Student: How does a nanobody grip a surface where acidic and basic side chains sit among hydrophobic ones, on helices and strands alike? That is the problem posed by this acylphosphatase from Planctomycetota.

The target sequence is: MEPSKTRQHIHFAGRVQGVGFRATAASLARRHGVTGFVRNLPDGRVEAVVEGGADQVAAFLDELQRVFDRHISDTQRSRHPATGEFRTFDIRY

The starting nanobody is: QVQLVESGGGLVQAGGSLRLSCAASGIDLSTYDRAWYRQDPGKQRALVARIRSSGRLKYDDSVKGRFTISRDNAKNTVHLQMNSLKPEDTAVYYCNADRFARFENYWGQGTQVTVSS

Here is the predicted structure of the unmutated complex.
């Protein structure tokens, strides 16, 4: 049993589009060694799916929230077993 | 084990004040977002006030100017000062501690606030 990998599915609400959110998320993801994607949604939210070790995912999300603290008004999240389907962290459109 | 324990609820006349307190054990609240939620019968809990670990505040529109959330990291607590209370404020109030990045979310057992006219 591989105990350490997790997958989080997050929606960020607030002033999160047009502020460099996705580019910053991709940069932070590479630095923290997590995979997945981030994309803008038509309703103004940003969707992220993140896979990695639990500590790496937490460090990534902590830093992302800190950088955009004044932009994020709310989050929705769910946690799942990692699928292993991502090799990189990509911006999707 | 993590526990959040609310206190300070009760019966008060309209126009009055209450101060809710929530003390945590088993975790250090300094890295958690702290909030008060209310629950009306048959409904989901609704956010009343939140203070993020950064200090950033959010209030439901119906309580702005009347309620103040505050925290004391040294005492491991969060508080809700409830002024100018109205009968509509009657509900069970829950303390909440949340750490988004760790997927940690904790609730107290709730305290009843009843505002009579």
């Amino acid at each position: 049993m591989e105990p350490s990998k997790t997958r989080q599915h997050i929606h960020f609400a607030g002033r999160v589009q047009g502020v460099g959110f996705r580019a910053t998320a991709a940069s932070l993801a590479r630095r923290h060694g997590v995979t997945g994607f981030v994309r803008n949604l038509p309703d103004g939210r940003v969707e992220a799916v993140v896979e990695g070790g639990a500590d790496q995912v937490a460090a990534f999300l902590d830093e992302l929230q800190r950088v955009f603290d004044r932009h994020i008004s709310d989050t929705q999240r769910s946690r799942h077993p990692a699928t292993g389907e991502f090799r990189t962290f990509d911006i999707r459109y | 084990q993590v526990q959040l324990v609310e206190s300070g609820g009760g019966l008060v006349q309209a126009g009055g004040s209450l101060r809710l307190s929530c003390a945590a054990s088993g975790i250090d609240l300094s890295t958690y977002d702290r909030a008060w939620y209310r629950q009306d019968p048959g409904k989901q809990r609704a956010l009343v006030a939140r203070i993020r670990s950064s200090g950033r505040l959010k209030y439901d529109d119906s309580v702005k100017g009347r309620f103040t959330i505050s925290r004391d990291n040294a005492k491991n607590t969060v508080h809700l000062q409830m002024n100018s209370l109205k009968p509509e404020d009657t509900a069970v109030y829950y303390c909440n501690a949340d750490r988004f990045a760790r997927f940690e979310n904790y609730w107290g057992q709730g305290t009843q606030v009843t505002v009579s006219s």

Tutor: Burying a charge costs hydration, which a partner must repay, while hydrophobic groups need a matching shape. All structures and outcomes here are computed predictions, not laboratory measurements. Numbering runs sequentially along each chain rather than by an antibody scheme. Mutations are always in the nanobody, and each trial is compared with the incumbent, the best design so far.

Student: The first trial is Glu104Tyr, in CDR3, where the glutamate only grazes the target's Arg77. What happens?

Tutor: It ranks far worse, with no reliable pose. So light a contact hardly explains that, though the ring may disturb the loop.

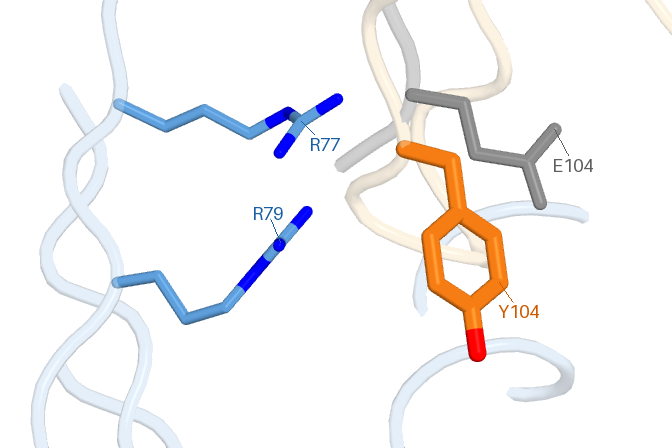
Glu104Tyr near target Arg77 and Arg79, with the old side chain gray, the new one orange and the target's residues blue. Throughout, dashed lines are the polar contacts of just the one model drawn; only those that persist from model to model count as bonds in the text.

Student: What about Glu104Asp with Asp98Asn? Asp98, also in CDR3, forms a salt bridge with the target's Arg77.

Tutor: The pair is predicted to destabilize the complex severely, leaving its geometry uncertain. Neutral asparagine cannot keep that charge pairing, a plausible cause, but the shorter acid at 104 could contribute.

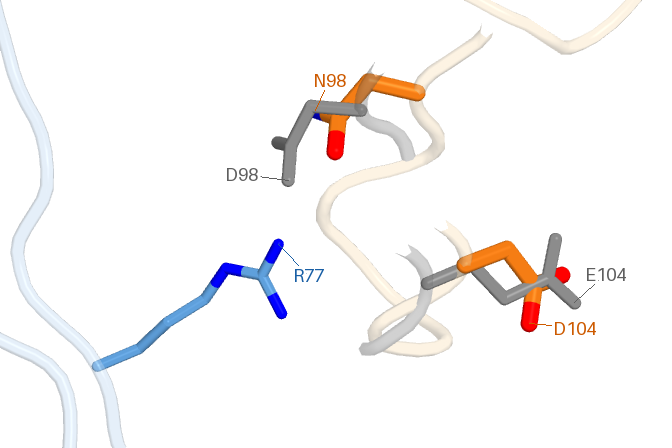
Asp98Asn and Glu104Asp with target Arg77.

Student: And Glu104Gln alone, at that same light contact?

Tutor: It ranks about the same, so the incumbent stays. Glutamine still brushes Arg77, and the nanobody's Lys58 gains a hydrogen bond to the target's Ser73 backbone. The charge at 104 seems dispensable.

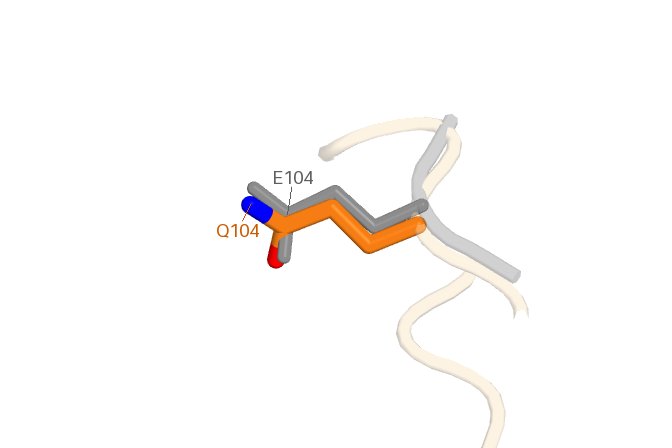
Glu104Gln, with no target residue near enough to draw.

Student: In CDR2, Arg52 and Arg56 both form salt bridges with the target's Asp69. Arg52 also hydrogen-bonds to the backbone of Asp69, Ile72 and Ser73, while Arg56 lies against Asp69 and Arg70. What do Arg52Gly and Arg56Trp do?

Tutor: Together they are predicted to diminish binding sharply, and no dependable pose emerges. Both positive partners of Asp69 vanish at once, which probably matters, though their shares are unknown.

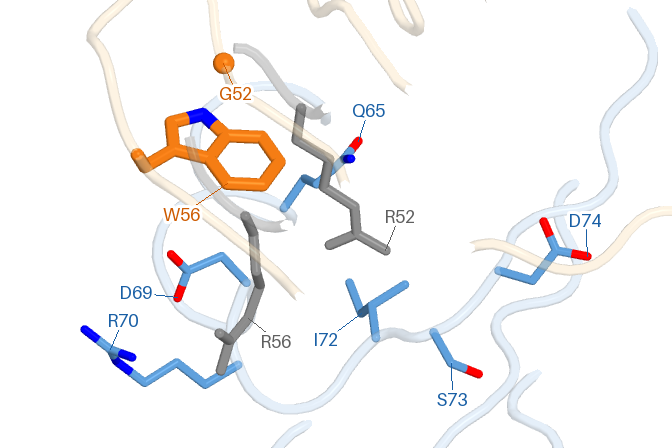
Arg52Gly and Arg56Trp with target residues including Asp69, Arg70, Ile72 and Ser73.

Student: Next come Arg99Leu and Phe100Pro in CDR3. Arg99 pairs with the target's Asp62. Phe100 rests on Ile10, Phe12, Leu61, Gln65, Thr75 and Arg77, and its backbone hydrogen-bonds to Arg77.

Tutor: This variant ranks far worse and cannot be placed with confidence. Proline restricts the backbone and lacks an amide hydrogen, so it may distort the loop, but the leucine's effect is not separated.

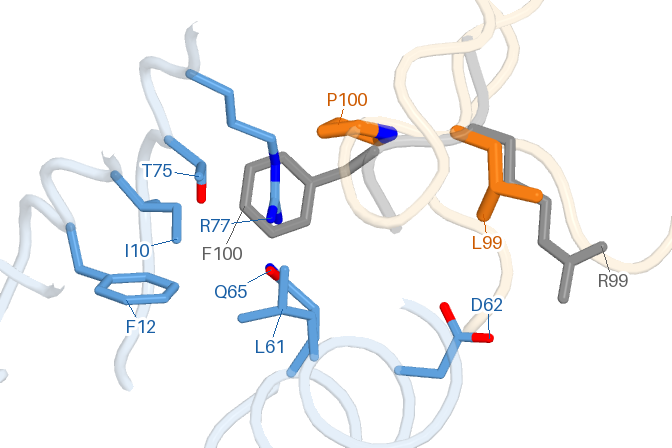
Arg99Leu and Phe100Pro with target residues including Leu61, Asp62, Gln65 and Arg77.

Student: Suppose Phe100Tyr, on that same patch, comes with Lys58Arg, where the CDR2 lysine just reaches the target's Ser73?

Tutor: That ranks worse, again without a trustworthy pose. A hydroxyl may be awkward among the target's hydrophobic side chains, although the arginine could also be responsible.

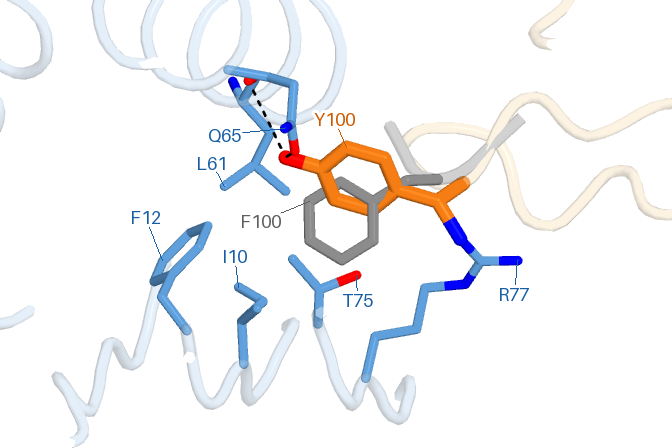
Phe100Tyr with target Ile10, Phe12, Leu61, Gln65, Thr75 and Arg77.

Student: How about Arg99Asp with Phe103Tyr? Arg99 has its salt bridge to Asp62, and Phe103 lies along the target's strand at Arg77, Ser78 and Arg79.

Tutor: They are predicted to boost binding greatly, and both enter the incumbent. Tyr103 keeps the strand contacts and adds the target's Gln8. Asp99 sits near the like-charged Asp62, which looks unfavorable, but the nanobody's Arg102 now pairs with Asp62 instead of Asp55. Wider packing or rearranged charges might explain the gain, and neither mutation can claim it alone.

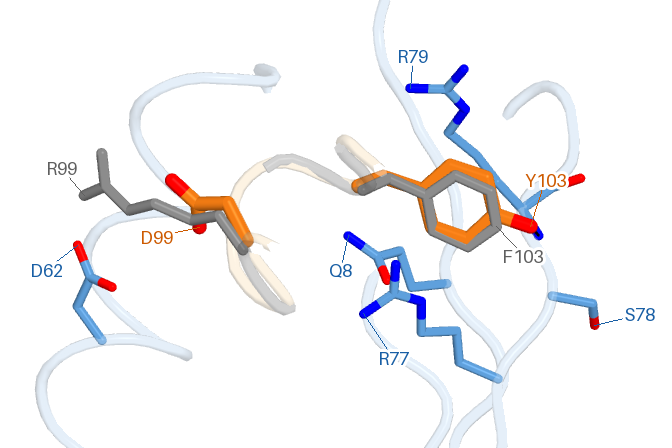
Arg99Asp and Phe103Tyr with target Gln8, Asp62, Arg77, Ser78 and Arg79.

Student: Besides pairing with Asp62, Arg102 leans on the target's Ala58. What does Arg102Trp do?

Tutor: A large drop in binding is predicted. Tryptophan touches Asp55 and Ala58 but makes no salt bridge. The nanobody's Asp99 moves away from Asp62, and its Arg52 loses the hydrogen bond to Asp69's backbone. This acidic stretch apparently prefers a positive partner.

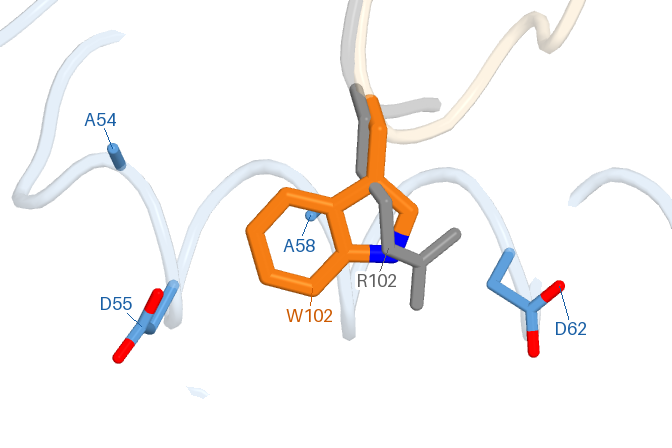
Arg102Trp with target Ala54, Asp55, Ala58 and Asp62.

Student: And Asp98Tyr, replacing the acid that pairs with the target's Arg77?

Tutor: It is predicted to destabilize the complex greatly, and no clear pose remains. As a lone mutation, it is better evidence that this position needs a small acid, though lost charge and added bulk could both count.

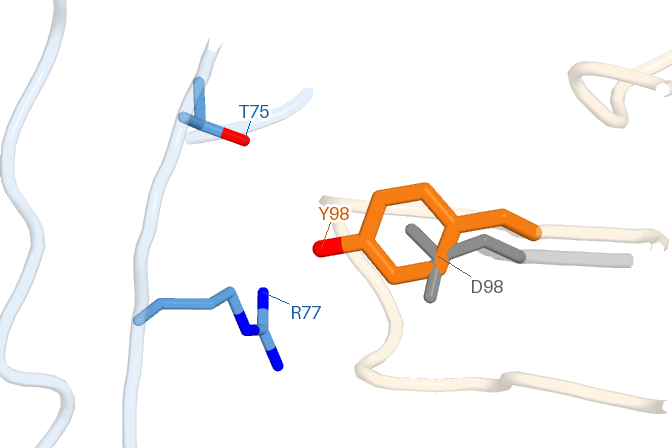
Asp98Tyr with target Thr75 and Arg77.

Student: What if Asp98Gly replaces that acid, alongside Ala101Thr? Ala101 nestles against the target's helix at Ala58, Leu61 and Asp62.

Tutor: The combination ranks far worse, with its placement unresolved. Every replacement of Asp98 so far removes the charge and fares badly, which points to the salt bridge. Threonine might also crowd the helix.

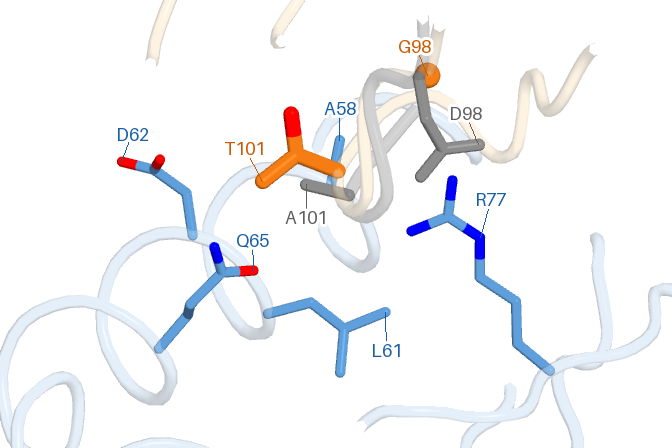
Asp98Gly and Ala101Thr with target Ala58, Leu61, Asp62, Gln65 and Arg77.

Student: Then there is Phe100Gln with Asn105Gly. Phe100 still covers the patch around the target's Leu61, and Asn105 makes only glancing contact with Arg77.

Tutor: Binding is predicted to diminish steeply, and the pose is uncertain. A polar amide may suit that patch poorly, or glycine may loosen the loop.

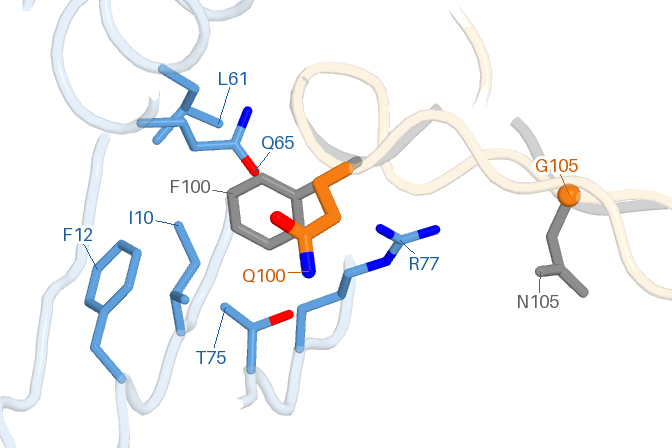
Phe100Gln and Asn105Gly, laid onto the earlier design's pose, with target residues including Ile10, Phe12, Leu61 and Arg77.

Student: What about Phe100Ile by itself, in place of that same ring?

Tutor: It is predicted to stabilize the complex and joins the incumbent. Isoleucine keeps the target's Gln65, Thr75 and Arg77 while giving up Ile10, Phe12 and Leu61. Next door, the backbone of the nanobody's Ala101 gains a hydrogen bond to the target's Gln8. Perhaps a compact hydrophobic side chain lets the loop settle better, even though it touches less.

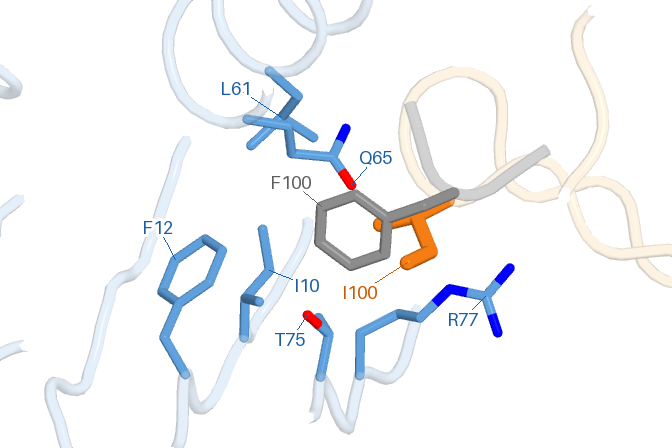
Phe100Ile with target Ile10, Phe12, Leu61, Gln65, Thr75 and Arg77.

Student: Asp99 still sits near the target's Asp62, acid beside acid. How does Asp99Trp fare?

Tutor: Its ranking is essentially unchanged, so aspartate stays. Tryptophan hydrogen-bonds to Asp62, while the nanobody's Arg102 switches from Asp62 back to Asp55. These changes may cancel, or the repulsion may cost little.

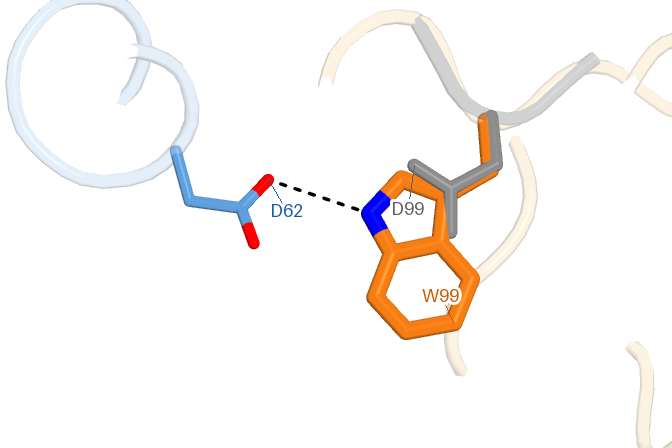
Asp99Trp with target Asp62.

Student: And Tyr103Glu? The tyrosine spreads over the target's Gln8, Arg77, Ser78 and Arg79.

Tutor: That is predicted to diminish binding drastically, with no credible pose. An acid near arginines sounds attractive, but it probably cannot replace the ring's broad packing surface.

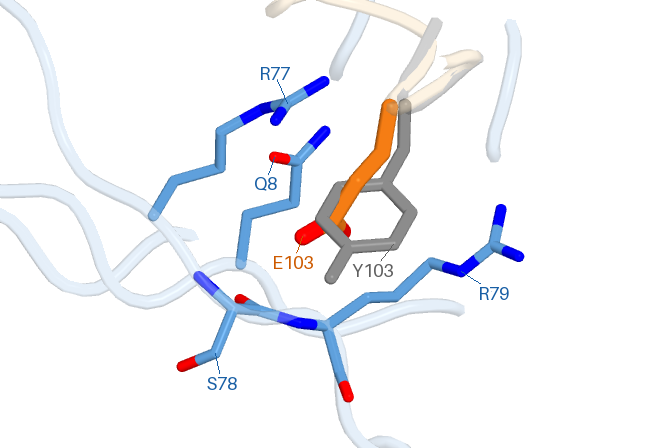
Tyr103Glu, laid onto the earlier design's pose, with target Gln8, Arg77, Ser78 and Arg79.

Student: In the incumbent, Arg52 pairs with the target's Asp69 and hydrogen-bonds to the backbone of Asp69 and Ile72. What does Arg52Ser do?

Tutor: It ranks far worse, and the nanobody has no settled placement. Serine is short and neutral, so it presumably supplies neither the reach nor the charge.

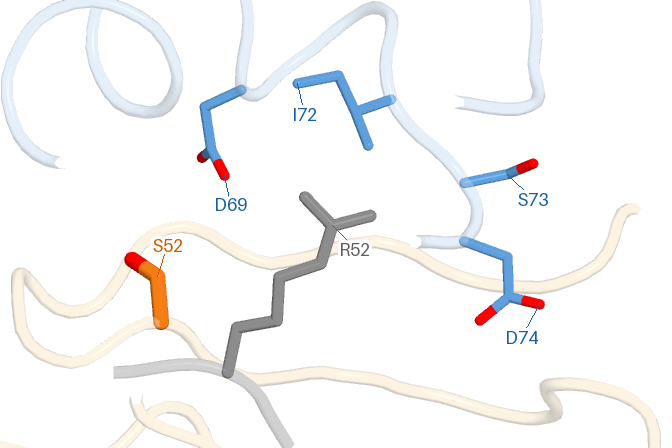
Arg52Ser with target Asp69, Ile72, Ser73 and Asp74.

Student: Consider Arg56Glu with Arg102Lys. Arg56 pairs with the target's Asp69 while lying against the like-charged Arg70, and Arg102 contacts Ala58 and Asp62.

Tutor: Marked destabilization of the complex is predicted, without a reliable pose. Glutamate could be repelled by Asp69 more than it is drawn to Arg70. Lysine keeps the charge at 102, but it may still share the blame.

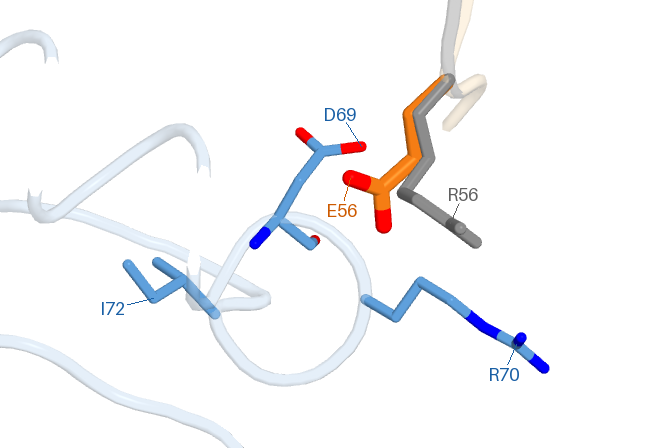
Arg56Glu, laid onto the earlier design's pose, with target Asp69, Arg70 and Ile72.

Student: What of Arg52Lys with Glu104Gln? Arg52 holds the target's Asp69 and Ile72, and Glu104 skims Arg77.

Tutor: This pair is predicted to boost binding, and both mutations are carried forward. Lys52 retains the salt bridge and backbone hydrogen bonds, and Gln104 still skims Arg77, so the contacts don't explain the gain. Glu104Gln alone made little difference earlier, which hints at the lysine, but that was in a different background.

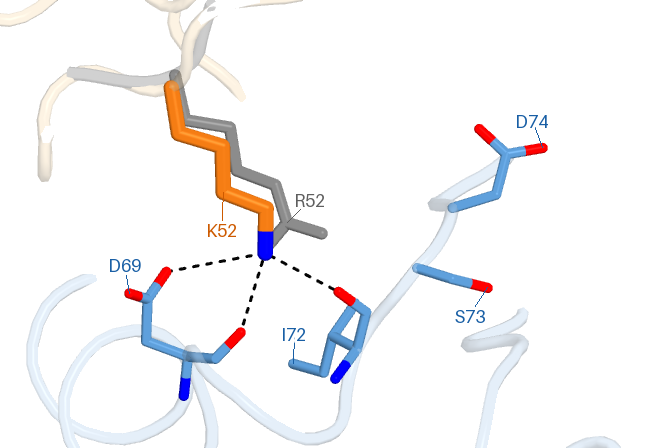
Arg52Lys with target Asp69, Ile72, Ser73 and Asp74.

Student: Now Ile100Trp with Tyr103Phe. Ile100 touches the target's Gln65, Thr75 and Arg77. Tyr103, besides its packing, now hydrogen-bonds to the backbone of Arg79.

Tutor: The result ranks far worse, with its geometry in doubt. Tryptophan may be too large where isoleucine outranks phenylalanine, and removing the hydroxyl at 103 may add to the damage.

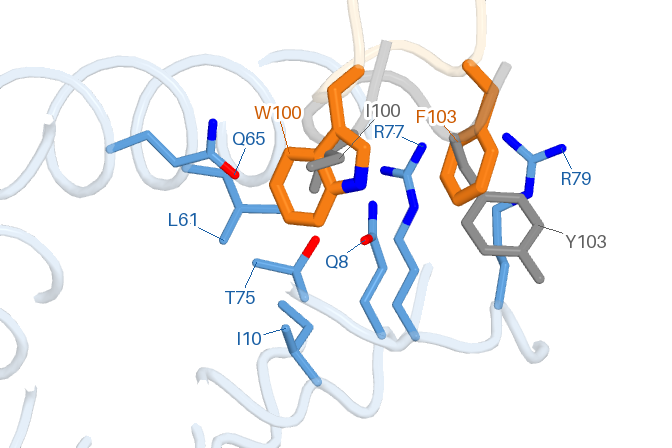
Ile100Trp and Tyr103Phe with target residues including Gln65, Thr75, Arg77 and Arg79.

Student: And Tyr103Phe, at that same strand contact, with Arg50Lys? Arg50, in CDR2, forms a salt bridge with the target's Asp74 in the incumbent.

Tutor: These are predicted to diminish binding, so the incumbent stands. Phe103 keeps the packing but loses the hydrogen bond to Arg79, and Lys50 finds no lasting contact. Either loss could be responsible.

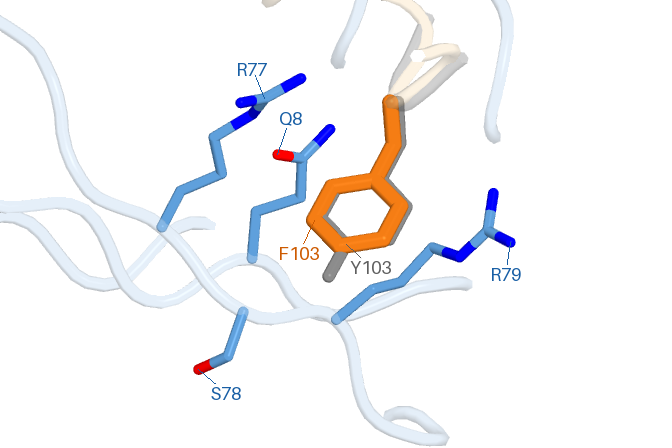
Tyr103Phe with target Gln8, Arg77, Ser78 and Arg79.

Student: Which design comes out best overall?

Tutor: The one carrying Arg52Lys, Arg99Asp, Phe100Ile, Phe103Tyr and Glu104Gln. It ranks far better than the start, and its predicted interface is confident.

Its sequence is: QVQLVESGGGLVQAGGSLRLSCAASGIDLSTYDRAWYRQDPGKQRALVARIKSSGRLKYDDSVKGRFTISRDNAKNTVHLQMNSLKPEDTAVYYCNADDIARYQNYWGQGTQVTVSS

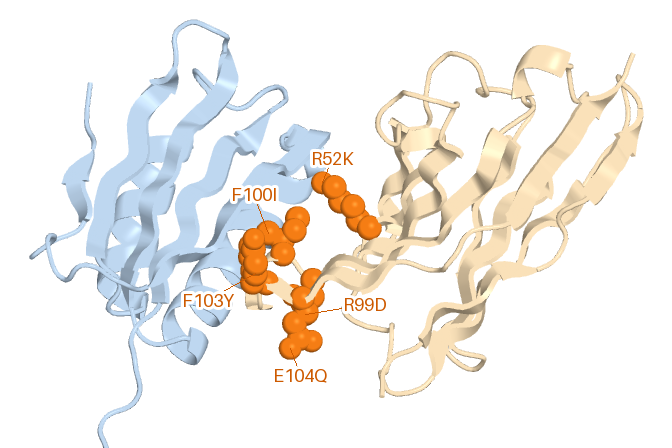
The whole final complex, with the target pale blue, the nanobody pale orange and the side chains that differ from the start as orange spheres.

Student: So what does this target want from a binder?

Tutor: In CDR2, the predictions favor long, positive side chains facing the target's acids: lysine at 52 for Asp69 and the nearby backbone, and probably arginine at 50 for Asp74. Arg56 and Ser54 also contact Asp69, though neither is tested alone.

In CDR3, they favor aspartate at 98 for the target's Arg77, a compact hydrophobic residue such as isoleucine at 100, and arginine at 102 for the acidic helix. Alanine at 101 fits against that helix, while tyrosine at 103 offers the strand both a ring and a hydroxyl. Position 99 takes aspartate or tryptophan, and 104 takes glutamate or glutamine.

They argue against removing the charge at 52, 98 or 102, putting an acid at 103, or putting tyrosine at 104. Bulky or polar residues at 100 and an acid at 56 also look risky, although that evidence comes only from paired mutations.